# Fitting a nanobody to an acidic, helical surface

How do you grip a surface where acidic side chains sit among tyrosines and greasy patches? Charges need partners or water, while hydrocarbon needs a snug cover. That is the problem posed by this mostly helical site on a DUF3791 domain-containing protein from Bacteroidales.

Target sequence: METAVQQFIIFCLESYKTSKGISGAEAWKDFEQFDVIPYLTEGFEVLHTQGQEYIIADINDYIHHKQQIK

Starting nanobody: QVQLVESGGGLVQAGGSLRLACIASGRTSRIYAMAWFRQAPGKEREFVAAIKRIRSITYYGESVKGRFTISRDNAKNTVYLQMNRLKPEDTAVYFCAAKDGYRPGQEDESNYAFWGQGTQVTVSS

This is the structural model for those sequences.
Amino acid sequence: METAVQQFIIFCLESYKTSKGISGAEAWKDFEQFDVIPYLTEGFEVLHTQGQEYIIADINDYIHHKQQIK
Amino acid sequence: QVQLVESGGGLVQAGGSLRLACIASGRTSRIYAMAWFRQAPGKEREFVAAIKRIRSITYYGESVKGRFTISRDNAKNTVYLQMNRLKPEDTAVYFCAAKDGYRPGQEDESNYAFWGQGTQVTVSS
């Protein structure tokens, strides 16, 4: 759990950072603000087999969804 | 390798309620999301609702938002569609669909690889 899931989360954070062209601090702020870490943890089994492009699109979709909910 | 079977369709008067079920079997561990689509005679298939496996996040078509509720029972690999305040224009064959990976557009039927045979819902005035 710790090694594989933690490595996946780090991969997602770095990929998200690069895709957005933002700093690591800003990427982490997004992940914290929208509870992305618990989302990726729950979704590890489904998401870790997806291509990077699709994982980033899913993260963006999730953040968008969180922004629509009060 | 995923089979979907719908149930719960039927005839109901306007203003009534109906609950559809879709049971998934086969290689269900890879299912990313399940959805309902509907097709009325002479019309194109229309997105109704979708639910993601992760966090059970839901999406609704504008014509059903507020009236229909999609939900999931992980223990039974079953997705439900609760349809309230039914109108004659909700009359259609309702199809269950599933996809095994993220693709942009939960409303895009081309992203769904697995489909049920459909169940008829008829709403009389």
């Amino acid at each position: 759990m710790e090694t594989a899931v933690q490595q996946f989360i780090i991969f997602c954070l770095e990929s998200y950072k690069t895709s957005k062209g933002i700093s690591g601090a800003e990427a982490w702020k997004d992940f914290e603000q929208f509870d992305v870490i618990p989302y990726l943890t729950e979704g590890f089994e489904v998401l870790h087999t997806q291509g990077q492009e699709y994982i980033i699109a899913d993260i963006n979709d999730y953040i968008h969804h969180k922004q629509q909910i009060k | 390798q995923v089979q979907l079977v719908e149930s719960g369709g039927g005839l109901v008067q306007a203003g009534g309620s109906l609950r559809l079920a879709c049971i998934a079997s086969g290689r269900t561990s890879r299912i990313y999301a399940m959805a309902w689509f509907r097709q009325a005679p002479g019309k194109e298939r229309e997105f109704v609702a979708a639910i993601k496996r992760i966090r059970s996040i839901t999406y609704y078509g504008e014509s059903v938002k507020g009236r229909f509720t999609i939900s999931r029972d992980n223990a039974k690999n079953t997705v439900y569609l609760q349809m309230n305040r039914l109108k004659p224009e909700d009359t259609a064959v309702y199809f269950c669909a599933a996809k095994d990976g993220y693709r942009p557009g939960q409303e895009d039927e081309s992203n769904y690889a697995f489909w049920g045979q459909g169940t008829q819902v008829t709403v009389s005035s």

Numbering runs sequentially along each chain, without an antibody scheme. Changes are always to the nanobody and are made on the incumbent, the best design so far. Every structure and outcome here is computed, not measured in a lab.

## G101→R/Y102→I/P104→L

Q: In CDR3, G101 grazes target Q50, Y102 lies against target Y54, A57, D58 and D61, and P104 has no steady partner. Does this design at least match the start?

A: Yes, it is predicted to surpass it, and becomes the incumbent. I102 packs against target L47, Q50, Y54, I55 and D58, and the backbones of binder residues 100 and 102 hydrogen-bond to Q50. L104 reaches target A57, while R101 only grazes Q50. Isoleucine plausibly suits this greasy patch, though the changes share credit.

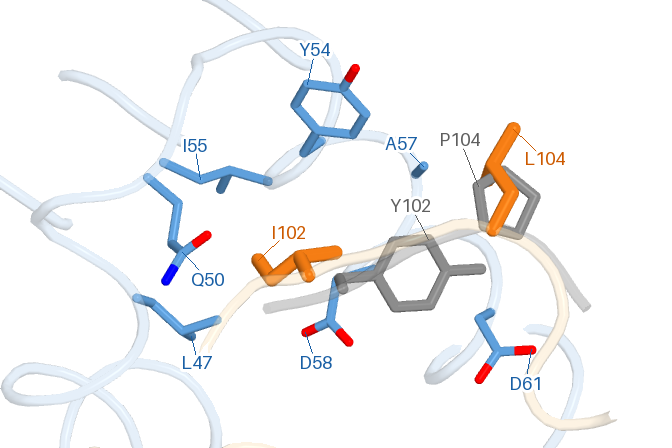
Y102→I/P104→L near target L47, Q50, Y54 and A57, with old side chains gray, new ones orange and target residues blue. In every panel, a dashed line is a polar contact in that particular model; the text follows the consensus of the predictions, so the two can differ.

## S29→L/Y32→H/I102→Y

Q: In CDR1, S29 brushes target V46, while Y32 packs there and hydrogen-bonds to target D58. I102 occupies the greasy patch. Is predicted binding better, worse or the same?

A: Far worse, with no reliable pose. Shortening residue 32 and enlarging 102 may disturb both contacts with D58.

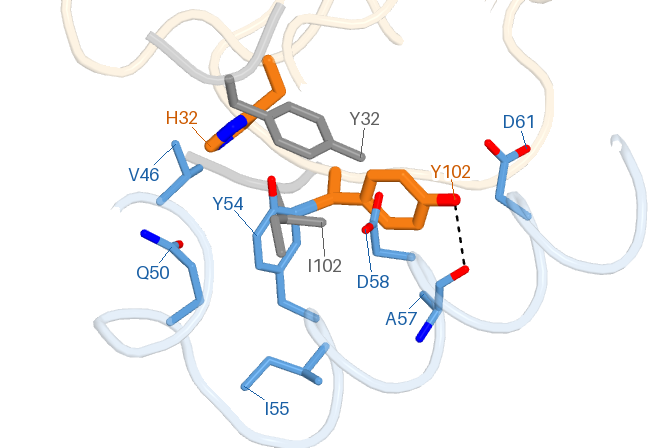
I102→Y/Y32→H near target V46, Y54 and D58.

## R30→H/Y59→L

Q: R30 skims target V46 and T49, and Y59 in CDR2 packs against and hydrogen-bonds to target D61. Do these changes weaken binding?

A: No, predicted binding is about equivalent, so the incumbent stays. H30 remains marginal and L59 has no steady contact, suggesting the bond to D61 is dispensable.

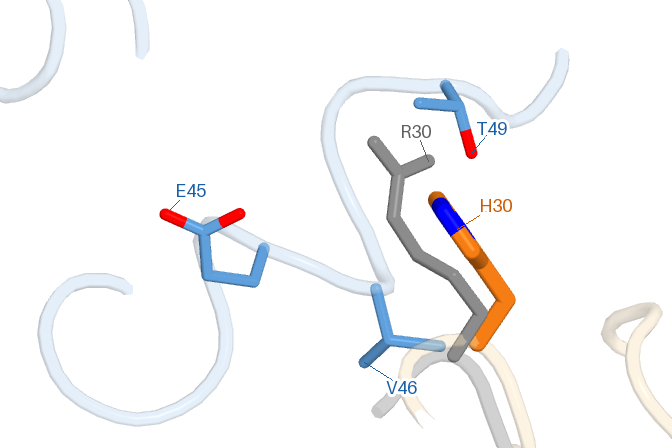
R30→H beside target E45, V46 and T49.

## I57→L/Y59→H/I102→Y

Q: I57 rests on target Y62 and H65, Y59 bonds to target D61, and I102 sits by target L47 and I55. Does binding rise?

A: No, predicted binding falls sharply, and no dependable pose emerges. Tyrosine at 102 is the recurring suspect, although the starting design does accommodate it.

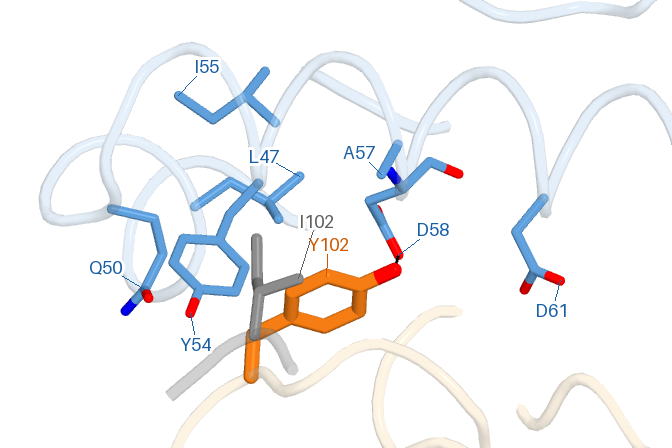
I102→Y near target L47, Q50, Y54 and I55.

## Y59→K/D100→L/I102→W

Q: Y59 meets target D61, while the backbones of D100 and the well-packed I102 bond to target Q50. Which way does affinity shift?

A: Steeply downward in the prediction, without a trustworthy pose. Tryptophan may be too bulky, or leucine may unsettle CDR3.

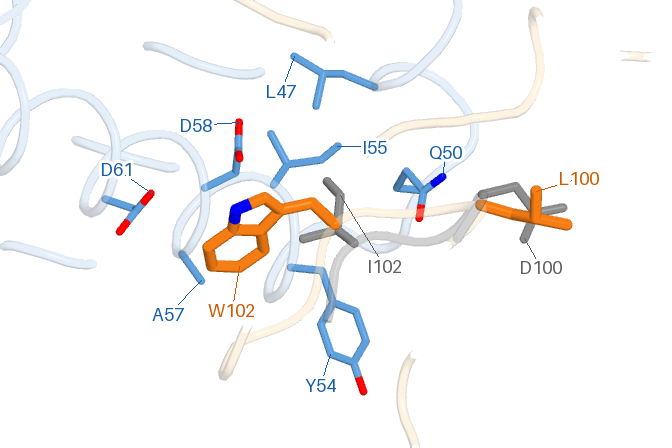
I102→W/D100→L laid onto the earlier design's pose, near target Q50, Y54 and D58.

## R55→G/I102→Y/L104→P

Q: R55 in CDR2 packs against target Y39 and E42, holding E42 by a salt bridge and a backbone hydrogen bond. I102 fills its patch and L104 touches target A57. Does this design match the incumbent?

A: No, it is predicted to fall short. G55 hardly reaches E42, and P104 loses contact. Y102 lies on target A57 and D58 without the Q50 bond, suggesting the ring cannot settle where isoleucine does.

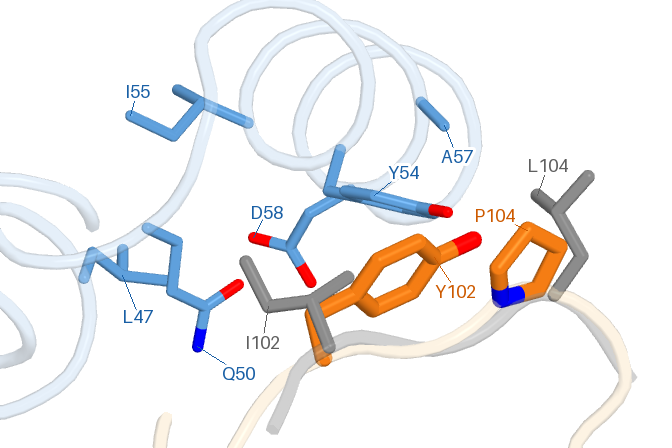
I102→Y/L104→P near target Q50, Y54, A57 and D58.

## R55→S/D100→N

Q: R55 pairs with target E42, and D100's backbone bonds to target Q50. Is predicted binding better, worse or the same?

A: Better, making this the incumbent. S55 gives up the salt bridge and packs against target Y62, while N100 keeps the backbone bond. Binder S29 and Y32 gain packing on target E45 and L47, while binder K52, I54 and I57 lose contact with target Y39, L47 and Y62, respectively. Removing aspartate's charge may ease repulsion from this acidic surface, but neither change is isolated.

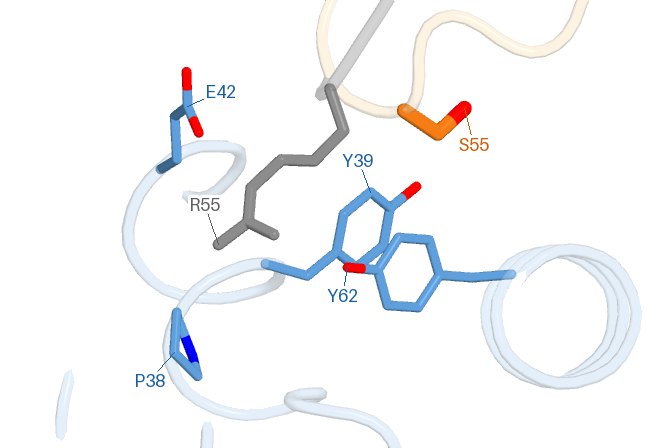
R55→S near target Y39, E42 and Y62.

## I54→V/E107→D

Q: I54 in CDR2 covers target Y39, E42 and G43, while E107 in CDR3 has no steady partner. Do these changes weaken binding?

A: Yes, predicted binding is weaker. V54 keeps the same neighbors and D107 gains none, but binder Y32 slips off target L47. Valine, one carbon smaller, may fill the space less well.

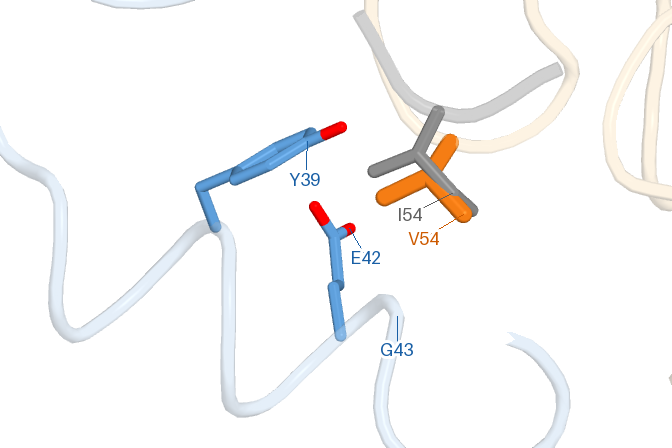
I54→V against target Y39, E42 and G43.

## N100→L/R101→Q

Q: N100 bonds to target Q50 through its backbone, and R101 just brushes Q50. Does binding rise?

A: No, predicted binding drops heavily. Both contacts survive, and packing reshuffles around binder S29, Y32 and I54, which hardly explains so large a loss. Perhaps the loop needs a polar residue at 100, or the acidic target favors arginine's charge.

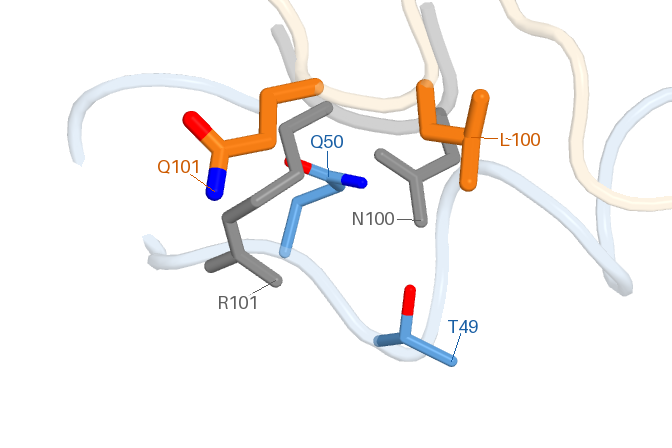
N100→L/R101→Q beside target T49 and Q50.

## Y32→T/K52→V/I54→L

Q: Y32 packs on target L47 and bonds to D58, K52 in CDR2 forms salt bridges with target D58 and D61, and I54 covers target Y39, E42 and G43. Where does affinity go?

A: Far downward, by prediction, with no convincing pose. Valine cannot form salt bridges and threonine lacks tyrosine's reach, so the target's aspartates probably lose partners.

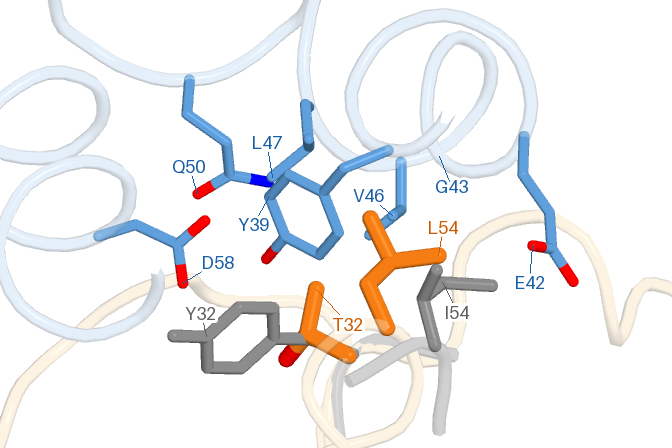
I54→L/Y32→T laid onto the earlier design's pose, near target Y39, L47 and D58.

## R30→I/S56→G/G105→N

Q: R30 skims target E45 and V46, while S56 in CDR2 and G105 in CDR3 have no steady partners. Does this design keep up with the incumbent?

A: Yes, it is predicted to surpass it, and takes over. I30 merely grazes V46, and G56 and N105 make no lasting contact. The contacts don't explain the gain, which might come from loop shape.

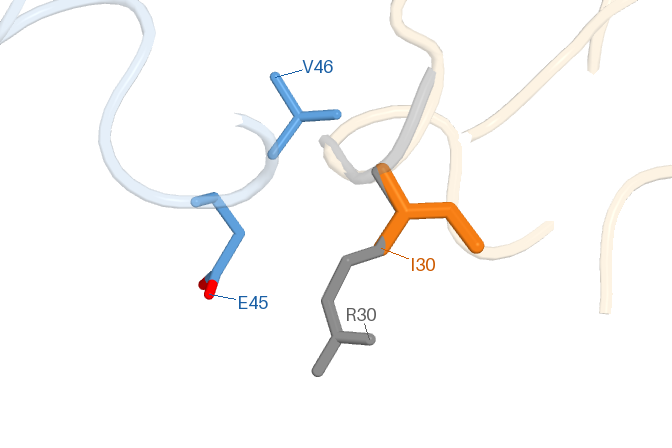
R30→I beside target E45 and V46.

## K52→R/I54→V/A113→D

Q: K52 bridges target D58 and D61, I54 covers target Y39, E42 and G43, and A113 in CDR3 has no steady partner. Is predicted binding better, worse or the same?

A: Worse. R52 keeps both salt bridges and packs on D61, V54 loses G43, and D113 gains no partner. Looser packing at 54 is a plausible cause.

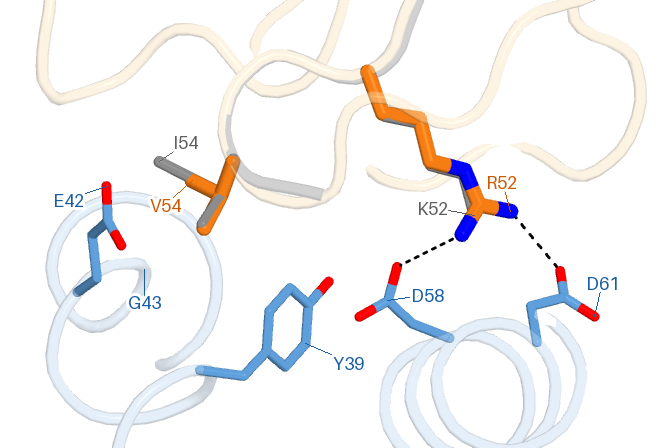
I54→V/K52→R near target Y39, G43, D58 and D61.

## Y32→W/I57→L/Y59→F

Q: Y32 packs on target L47 and bonds to D58, I57 rests on target D61 and H65, and Y59 now lacks a steady partner. Do these changes weaken binding?

A: Yes, it is predicted to be much weaker. W32 adds packing on target V46 but loses the D58 hydrogen bond, L57 keeps only H65, and F59 stays unengaged. Binder S29, N100 and I102 also lose contacts with target E45, Q50 and D58, respectively. The larger ring may push neighboring loops out of place.

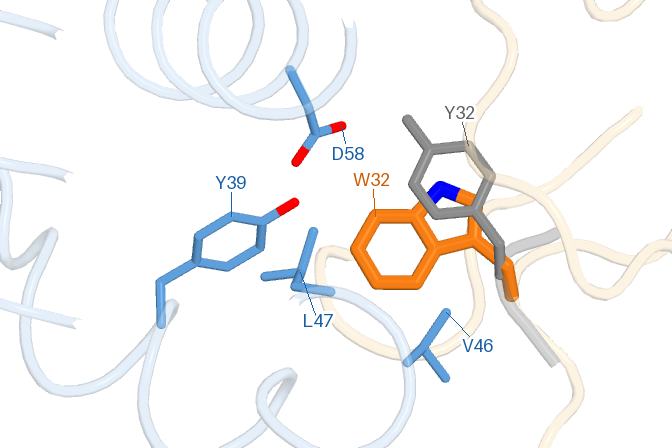
Y32→W near target V46, L47 and D58.

## K52→R/I54→V

Q: K52 pairs with target D58 and D61, and I54 lies over target Y39, E42 and G43. With A113 left alone, does binding rise?

A: No, predicted binding falls, so the earlier loss does not require A113→D. R52 keeps the salt bridges and adds a hydrogen bond to Y39, while V54 again loses G43. Every design with V54 loses ground, pointing toward valine without clearing arginine.

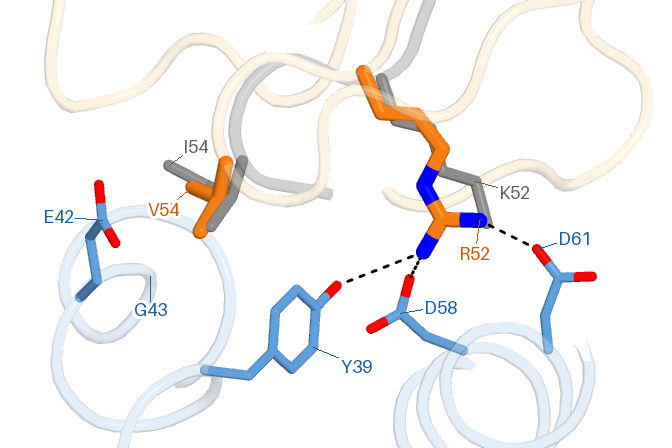
I54→V/K52→R near target Y39, E42, G43, D58 and D61.

## I54→F/I102→F/E107→D

Q: I54 sits over target G43, I102 packs on target Q50, Y54, I55 and D58, and E107 is unengaged. Which way does affinity move?

A: Sharply downward in the prediction, and the pose is unresolved. Rigid rings may fit poorly in one or both isoleucine sites.

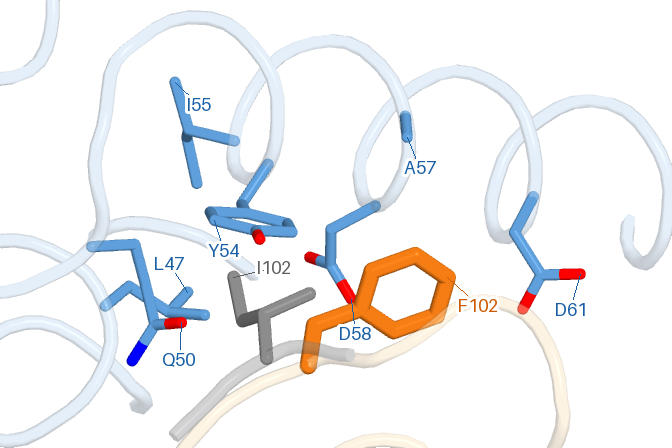
I102→F near target Q50, Y54, I55 and D58.

## R27→S/S29→R/L104→A

Q: In CDR1, R27 forms a salt bridge with target E45 and S29 packs against it. L104 now has no steady contact. Does this design hold its own?

A: Yes, it is predicted to roughly match the incumbent, which stays. S27 lets go, R29 packs on E45, and A104 remains unengaged. The salt bridge seems expendable, unless the relocated positive charge compensates.

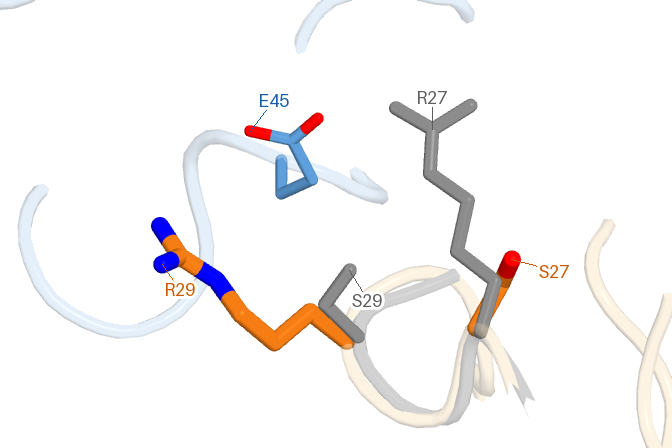
S29→R/R27→S beside target E45.

## S29→N/I102→V/L104→W

Q: S29 touches target E45, I102 packs on target Q50, Y54, I55 and D58, and L104 is unengaged. Is predicted binding better, worse or the same?

A: Worse. N29 keeps E45 and W104 reaches target A57. V102 retains Q50, backbone bond included, and Y54, but loses I55 and D58, suggesting valine is too short.

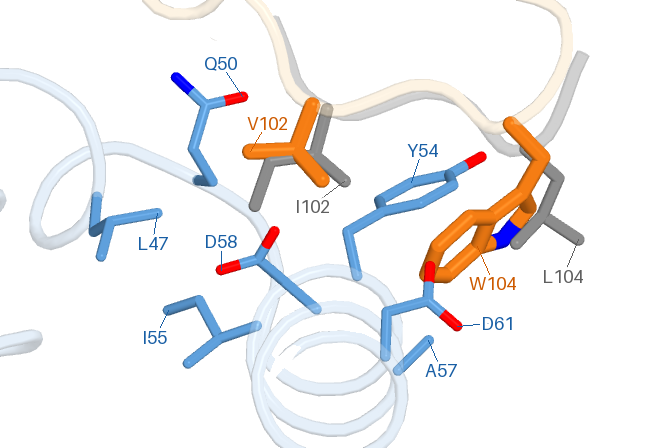
I102→V/L104→W near target Y54, I55, A57 and D58.

## What this target wants

The best design carries R30→I/R55→S/S56→G/D100→N/G101→R/Y102→I/P104→L/G105→N. It has a confidently modelled interface and is predicted to bind far better than the start.

Final nanobody: QVQLVESGGGLVQAGGSLRLACIASGRTSIIYAMAWFRQAPGKEREFVAAIKRISGITYYGESVKGRFTISRDNAKNTVYLQMNRLKPEDTAVYFCAAKNRIRLNQEDESNYAFWGQGTQVTVSS

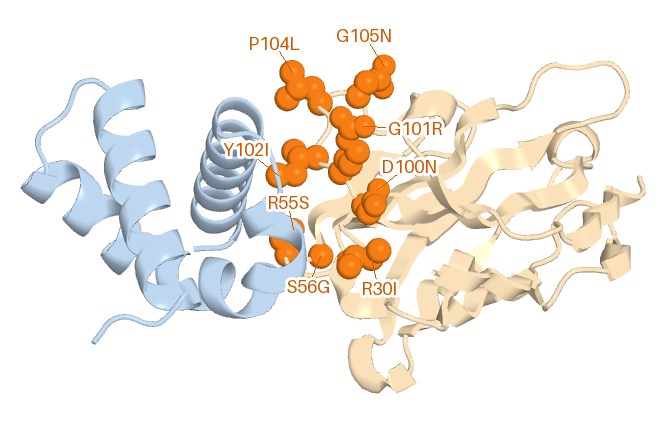
The final complex, with the target pale blue, the binder pale orange and side chains that differ from the start as orange spheres.

The predictions favor isoleucine at binder positions 54 and 102, one covering target Y39, E42 and G43, the other nestled against target Q50, Y54, I55 and D58. They favor Y32 and K52 as partners for the target's aspartates, and a CDR3 whose backbone bonds to target Q50 at N100 and I102. Small, polar S55 and branched I57 complete the contact around target D61, Y62 and H65. Binder positions 27, 59 and 104 look more forgiving.

Changes come in groups, so individual verdicts remain inferences. Still, the predictions argue against shrinking either key isoleucine to valine or swapping it for a ring, replacing Y32, removing the charge at 52, or putting leucine at 100. Even on this acidic surface, they appear to reward close fit over keeping every salt bridge.